Engineer: A tryptophan on one of the target's strands marks this site, with a stretch of mostly hydrophobic sheet beside it. The target is a nuclear transport factor 2 family protein from Loigolactobacillus, possibly one domain of it, and the binder is a helical minibinder of 79 residues.

Target sequence: MEAELTLVKTMLNTILTHQELTRLDEFFHPAFIAVLNGENINRTRYIERLTDLKTSNADITDLKIRDLFWSEKGAVTAHYIALITPENGRIDQVDVLALWQFKAGKLIFVNEVAWPLSPVAADFAADRTFIHQYII

Starting binder: MKTFLERMKEKMEKRGAGKFFSFFENLYNSLSEERKKIYEEKVEKLAEEYLEKYKDYSPKESPKFMHYFLIDAFKLLRN

The two are predicted to dock like this:
Amino acid sequence: MEAELTLVKTMLNTILTHQELTRLDEFFHPAFIAVLNGENINRTRYIERLTDLKTSNADITDLKIRDLFWSEKGAVTAHYIALITPENGRIDQVDVLALWQFKAGKLIFVNEVAWPLSPVAADFAADRTFIHQYII
Amino acid sequence: MKTFLERMKEKMEKRGAGKFFSFFENLYNSLSEERKKIYEEKVEKLAEEYLEKYKDYSPKESPKFMHYFLIDAFKLLRN
């Protein structure tokens, strides 16, 4: 429980915020698989996406963990907001929900749903229970 | 009779948000059986509120509002 929570927190900081991709094997099991917005992605493709993010001129400038908890069957569920500054200087926000599973002290599975936050042209009043700042 | 998960899958697919069902299913399956019963009542009510609140939005907009629904459903696990 505490070890799994610490592993996810440490991975989010090391891999996502600081993009220290030479350390991937410290966190990710060799059999790791992911589901990203409903798409099944193997370990190789997941690493390629992290590498592509690092080599694009976009930086994750901050990662704000809103909530992180261990579920009763050994998963860790996270809610965080990633602040991304692309090359054009506009700050994008991505709202992320992720459920992580573990094997042999490493991450073996994630299911992640992510939504880019953007200004809603209509009906801000209907979304008042969802307090997020829209960027550009 | 359809199970809770079957009903939620149908709701999400009809609204163009079927790609998010696997996350919802994983979240639900992470719960004890006791917690599942409590969660089903709260989440089904929440889903009905969201469907009514956003009933006039197009199916292309539904994945956005289903993501908002998933955030609130996640918060119910904390409470």

Analyst: Every structure and every shift in binding here is computed, not measured. The binder meets the sheet mainly through helices 2 and 4.

Engineer: The first step is L27V+F74V. In the binder, L27 on helix 2 touches target L99, and F74 on helix 4 lies against target D67, F69, T77, H79 and L97. Does the variant outperform the starting design?

Analyst: Yes, it is predicted to, and it becomes the running best. V27 still meets target L99, V74 keeps F69, T77 and L97, and binder S30 gains a hydrogen bond to target S71. Smaller side chains may let the helices settle differently, though neither change can be credited alone.

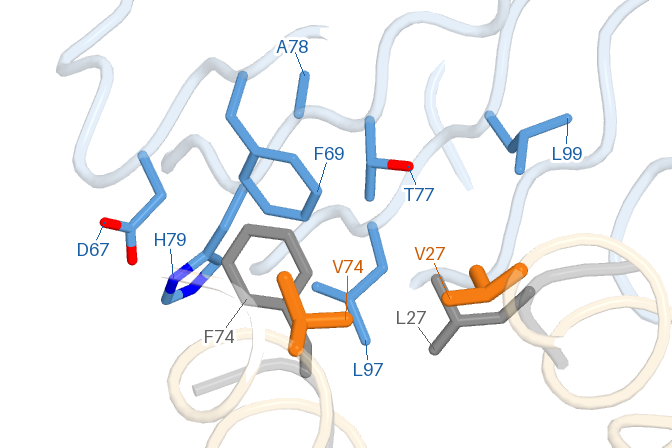
F74V and L27V near target F69, T77, L97 and L99, with old side chains gray, new ones orange and target residues blue. The close-ups each come from a single predicted structure, whose polar contacts are dashed; some don't hold up in repeat predictions, and the text doesn't count them.

Engineer: Next is N29E+S32N+I71L. Binder N29 grazes target K73, loop residue S32 touches target E72, and I71 on helix 4 rests on target H79 and L97. How does this variant bind?

Analyst: Much as the running best does, by prediction, so it is not kept. Each new residue has the same partners, and leucine seems a fair substitute for isoleucine.

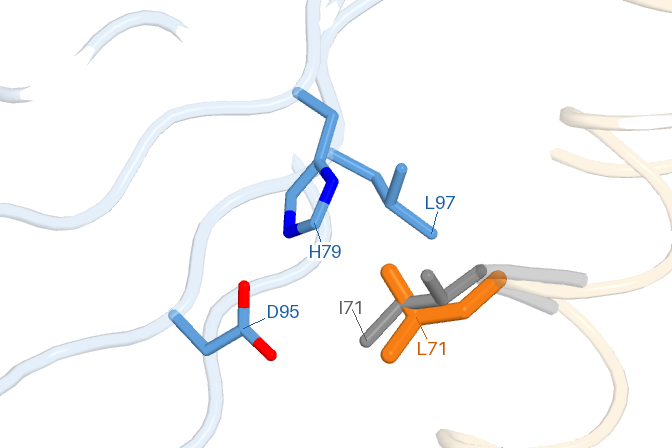
I71L beside target H79, D95 and L97.

Engineer: Evaluate F20W+S30Y, both on helix 2. F20 contacts target N37, V113 and W115, while S30 hydrogen-bonds to target S71 and, backbone to backbone, to K73. Better, worse or equivalent?

Analyst: A far worse binder, as modelled. W20 loses target N37. Y30 reaches target K73, A75, L99 and Q101 but gives up the serine's hydrogen bonds. A large ring may not suit that close approach, although the tryptophan could share the blame.

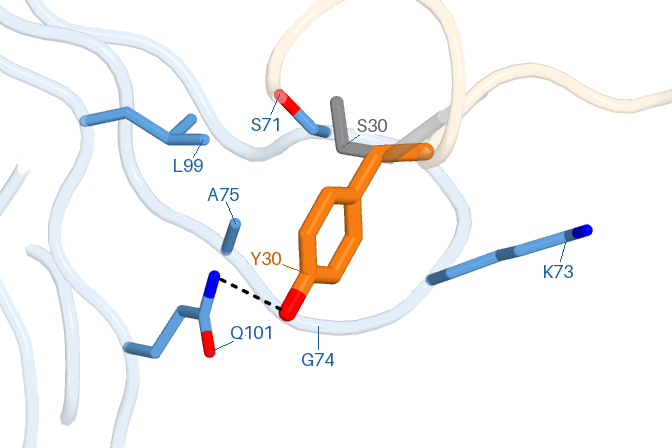
S30Y among target S71, K73, A75, L99 and Q101.

Engineer: Take L31F+E33K+I71K. Binder L31 brushes target S71, E72 and K73, E33 forms a salt bridge with K73, and I71 sits on target H79 and L97. Should I expect binding to stay intact or change?

Analyst: Expect it to stay intact. F31 meets target F69 and S71, and K71 keeps its packing while pairing with target D95. However, K33 loses the salt bridge and binder V74 slips off target T77 and L97. Gains and losses may cancel, and the running best stays.

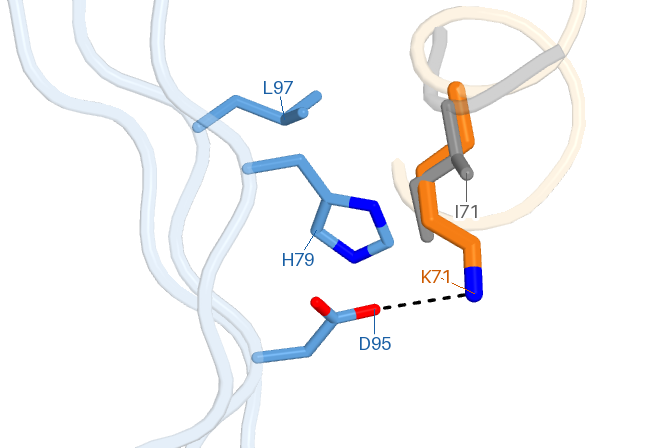
I71K with target H79, D95 and L97.

Engineer: Before I order K19Y+S30D+R78P, does it hurt binding? K19 on helix 2 skims target N37 and G38, S30 bonds to target S71 and K73, and R78, just past helix 4, pairs with target D67.

Analyst: Yes, predicted binding suffers badly. Y19 touches target N37, but D30 retains only a hydrogen bond to target S71, and P78 has no lasting contact. Losing the backbone bonds and the salt bridge together is a plausible cause.

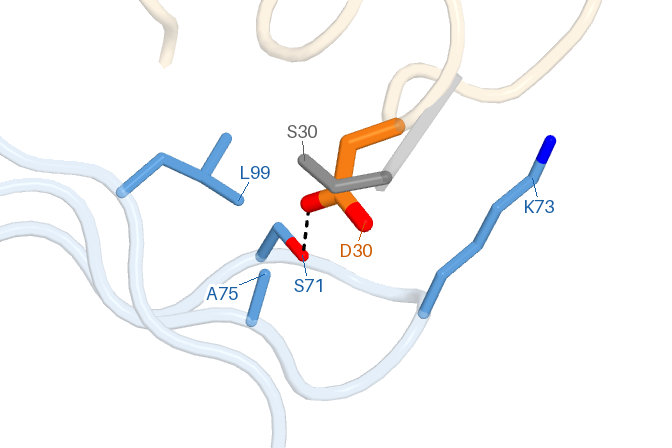
S30D near target S71, K73, A75 and L99.

Engineer: In V27M+P63L+L77V, V27 starts against target L99. On helix 4, P63 hardly reaches target W115 and L77 touches target F69. Is affinity expected to increase?

Analyst: No real change is expected, and the variant is set aside. L63 leans on target W115, M27 eases away from L99, and V77 keeps F69. These positions appear to tolerate some hydrophobic exchange.

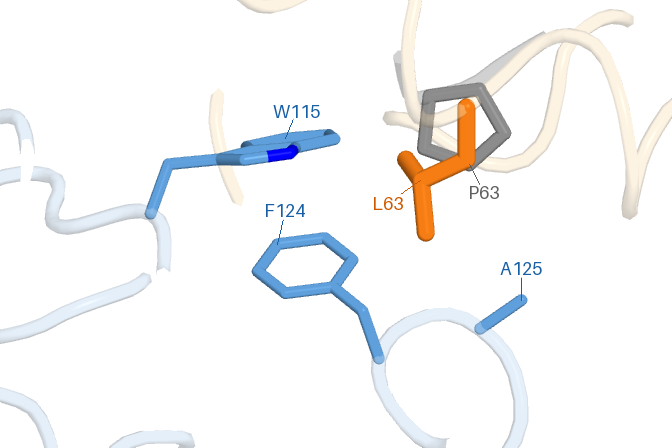
P63L beside target W115, F124 and A125.

Engineer: Now H67F alone. This helix 4 histidine hydrogen-bonds to target D95 and lies against D95 and W115. Does the variant outperform the running best?

Analyst: Yes, it does in the prediction, and it is carried forward. F67 contacts target D95, L97, V113, A114 and W115. The patch is largely nonpolar, so covering it with a phenyl ring probably repays the lost hydrogen bond.

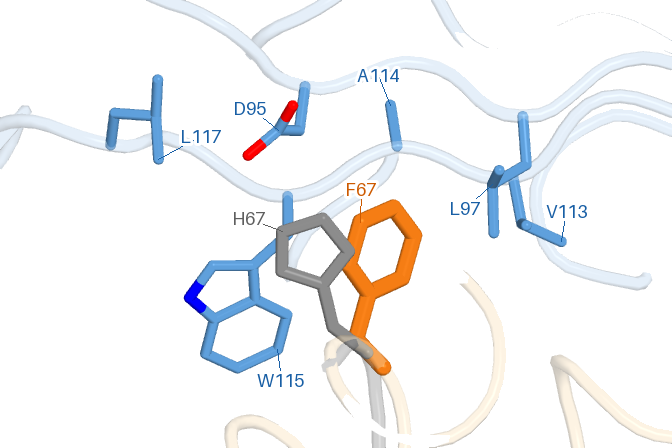
H67F amid target D95, L97, V113, A114 and W115.

Engineer: Then F67L+I71T, replacing that ring and the isoleucine on target H79 and L97. How does it compare with the running best?

Analyst: It is predicted to bind more weakly. L67 keeps the ring's partners, but T71 loses target L97, and binder S30 loses hydrogen bonds to target S71 and K73. Thinner hydrophobic cover may be responsible. Leucine and lysine at binder position 71 both keep that L97 contact.

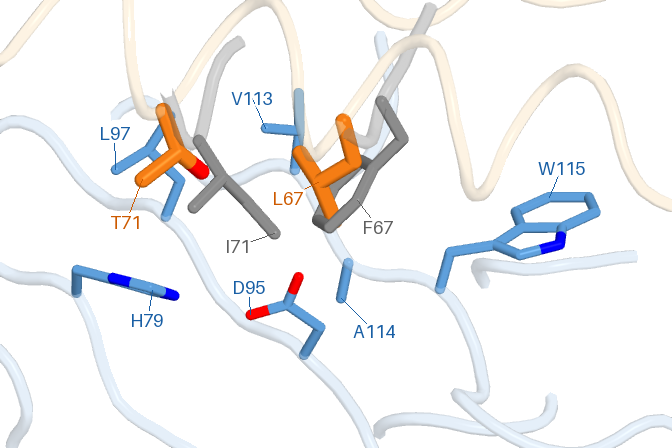
F67L and I71T against target H79, D95, L97, V113 and W115.

Engineer: Evaluate K64M, where the helix 4 lysine rests on target W115. Better, worse or equivalent?

Analyst: Equivalent, as computed, so the lysine stays. The binder shifts position, M64 adds target V120, A121 and F124, and binder Y68 hydrogen-bonds to target D95. A wider footprint brings no evident benefit here.

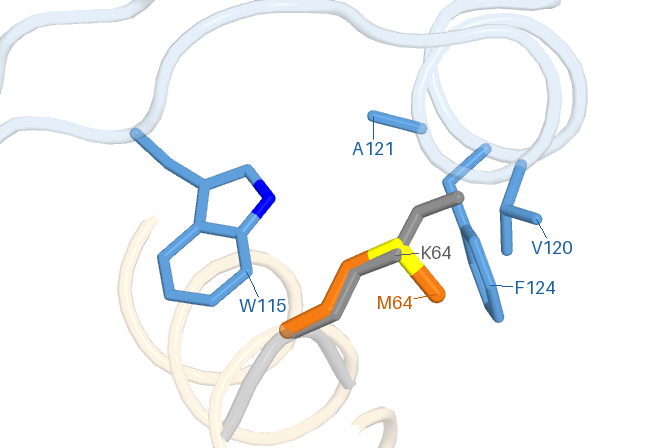
K64M near target W115, V120, A121 and F124, with the old binder laid onto the new pose.

Engineer: What about K19Q? K19 now touches target N37 and shares a backbone hydrogen bond with G38. Is binding left intact?

Analyst: Intact, by prediction, and the change is not adopted. Q19 loses target N37 but keeps the backbone bond, which needs no particular side chain.

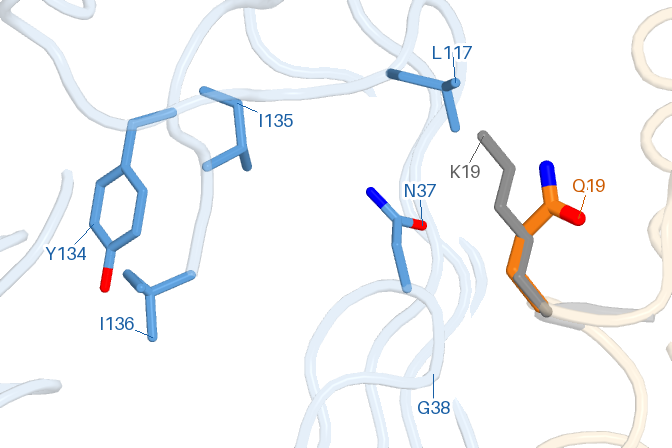
K19Q near target N37, G38 and L117.

Engineer: F23 on helix 2 lies over target L97, A98, L99, N111 and V113. Before I order F23E, does it hurt binding?

Analyst: Yes, the predicted loss is large, and the variant has no reliable placement on the target. Glutamate removes an aromatic anchor and would bury a charge against a mostly nonpolar surface, which likely explains it.

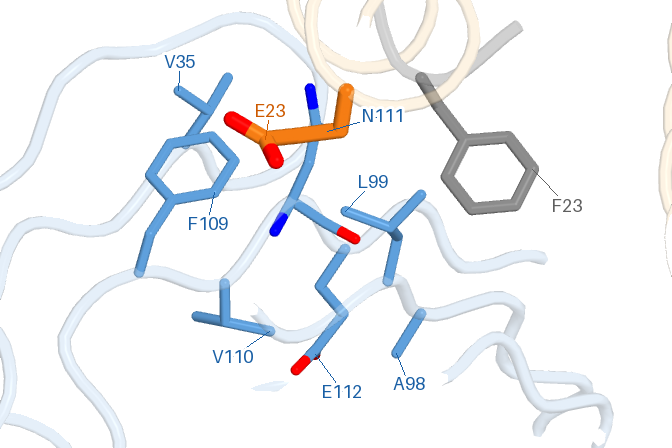
F23E near target A98, L99, F109 and N111, with the variant laid onto the earlier design's pose.

Engineer: Y28, also on helix 2, has no lasting contact with the target. Is Y28H expected to increase affinity?

Analyst: No change is expected, and the tyrosine remains. H28 also stays clear of the target, presumably why it matters little.

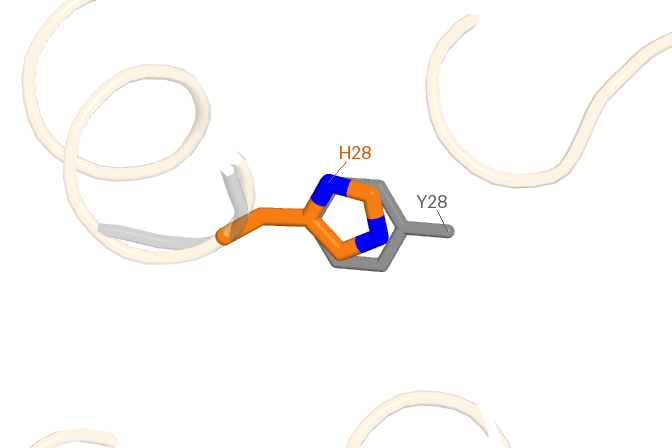
Y28H, with no target residue close enough to be drawn.

Engineer: Consider K11L+F20M+F65W. K11 on helix 1 and F65 on helix 4 have no stable target contacts, while F20 touches target V113 and W115. Does this outperform the running best?

Analyst: Yes, it is predicted to, and all three changes carry forward. M20 keeps only target V113, and L11 and W65 stay off the target. Elsewhere, binder F23 gains target T77 and binder K75 forms a salt bridge with target D67. The changes may adjust how the helices sit, but the contacts don't reveal which one helps.

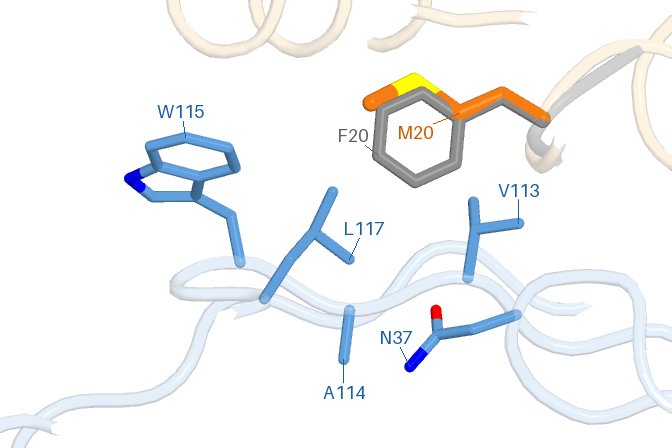
F20M beside target N37, V113 and W115.

Engineer: Next is I71P+L77M+R78Y. I71 rests on target H79 and L97, L77 on target F69 and T77, and R78 touches F69 while pairing with target D67. How does it bind?

Analyst: More weakly than the running best, as modelled. P71 keeps its partners and adds target W115, and Y78 meets target F69, S71 and T77. But M77 loses contact and the arginine's salt bridge is gone. Proline may also distort helix 4, so the cause is not isolated.

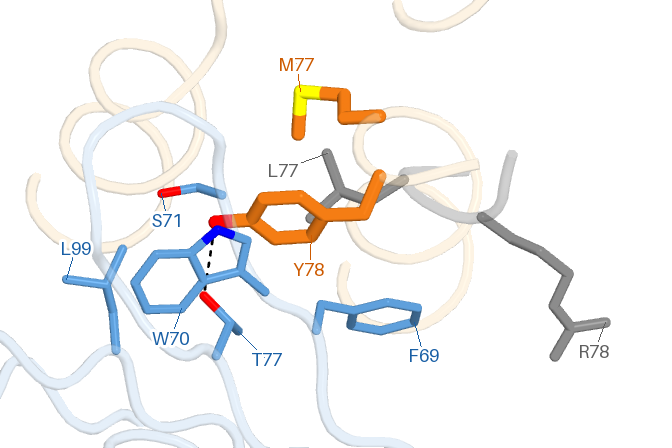
R78Y and L77M near target F69, S71 and T77, with the old binder laid onto the new pose.

Engineer: Evaluate S30P+R78I, replacing the serine bonded to target S71 and K73 and the arginine paired with target D67. Better, worse or equivalent?

Analyst: A worse binder, by prediction. P30 touches target E72 and K73, and I78 touches target D67 and F69, but the polar links are lost. Binder N26 also leaves target L99 and F109. Packing alone seems a poor replacement for those bonds.

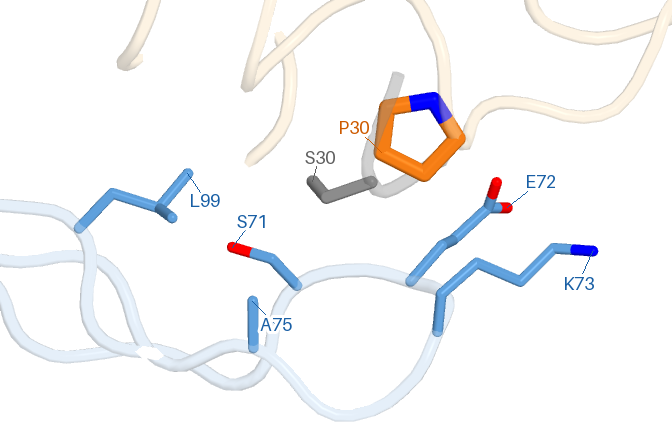
S30P beside target S71, E72 and K73.

Engineer: L70 on helix 4 only grazes target L97. Should I expect L70V to leave binding intact or change it?

Analyst: Expect a large change for the worse. V70 actually packs against target L97, while binder F23 and L77 both lose target T77. Those contacts hardly explain so big a drop. Leucine may support the binder's own packing, and valine is less favorable in a helix.

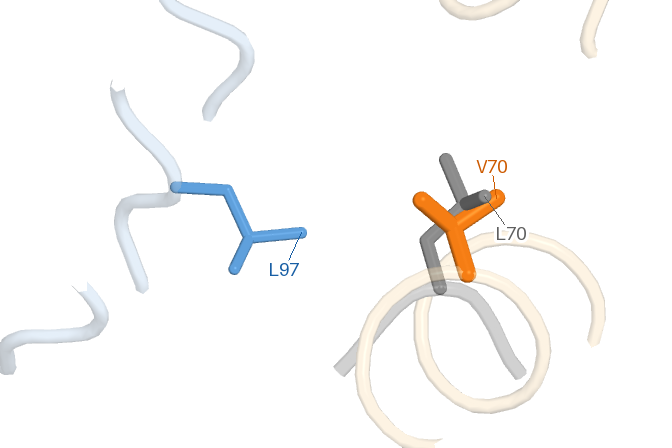
L70V next to target L97.

Engineer: E33 on helix 3 now just brushes target K73. Before I order E33D, does it hurt binding?

Analyst: No, it is predicted to be essentially neutral, and is not kept. The shorter D33 has no lasting contact, suggesting that the glutamate's touch contributes little.

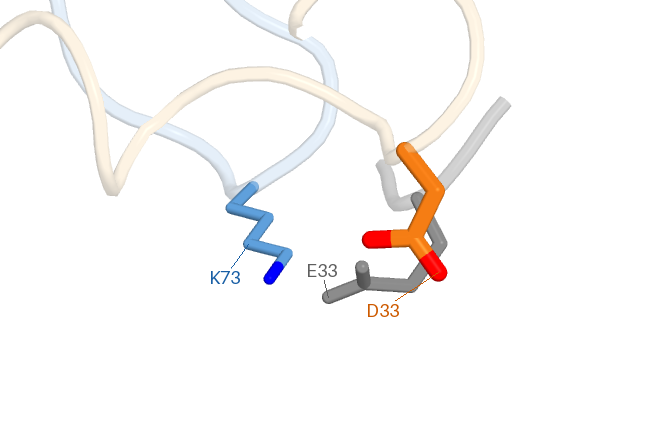
E33D near target K73.

Engineer: Take F23N+K64W+L77M. F23 covers target T77, L97, A98, L99, N111 and V113, K64 rests on target W115, and L77 on target F69 and T77. Is affinity expected to increase?

Analyst: No, a large decrease is expected. The binder shifts, and none of the new residues holds a stable target contact. Losing the F23 ring is the likeliest cause, given F23E, though the other changes may contribute.

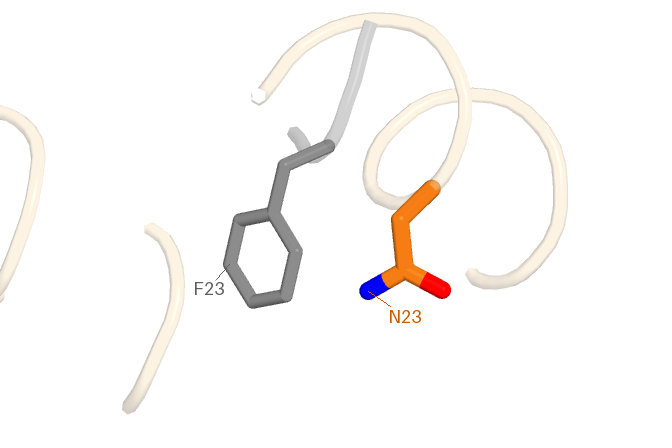
F23N, with the old binder laid onto the new pose and no target residue close enough to be drawn.

Engineer: Which design is best overall?

Analyst: The one carrying K11L+F20M+L27V+F65W+H67F+F74V. It is predicted to bind far better than the start, with a confidently modelled interface.

Its sequence: MKTFLERMKELMEKRGAGKMFSFFENVYNSLSEERKKIYEEKVEKLAEEYLEKYKDYSPKESPKWMFYFLIDAVKLLRN

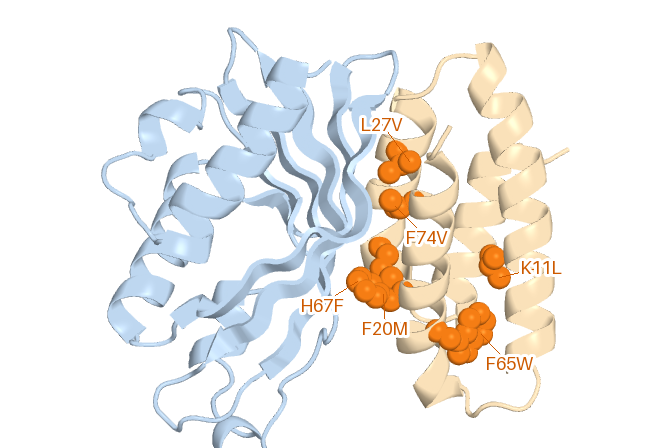
The whole final complex, target pale blue and binder pale orange, with side chains that differ from the start as orange spheres.

Engineer: So what does this target want from a binder?

Analyst: The predictions favor hydrophobic cover across the sheet, led by binder F23 over target L97, L99 and V113, and binder F67 by target V113 and W115. Those two have support from single changes, as does keeping leucine at binder position 70. From combined changes, the predictions lean toward methionine at binder position 20, valines at 27 and 74, and a side chain at 71 long enough to reach target L97.

At the edges, they favor keeping binder S30 bonded to target S71 and K73, and binder R78 paired with target D67, although neither is changed alone. They argue against polar residues at binder position 23, valine at 70 and, less certainly, prolines at 30, 71 or 78. Extra contacts alone are no guarantee of better predicted binding.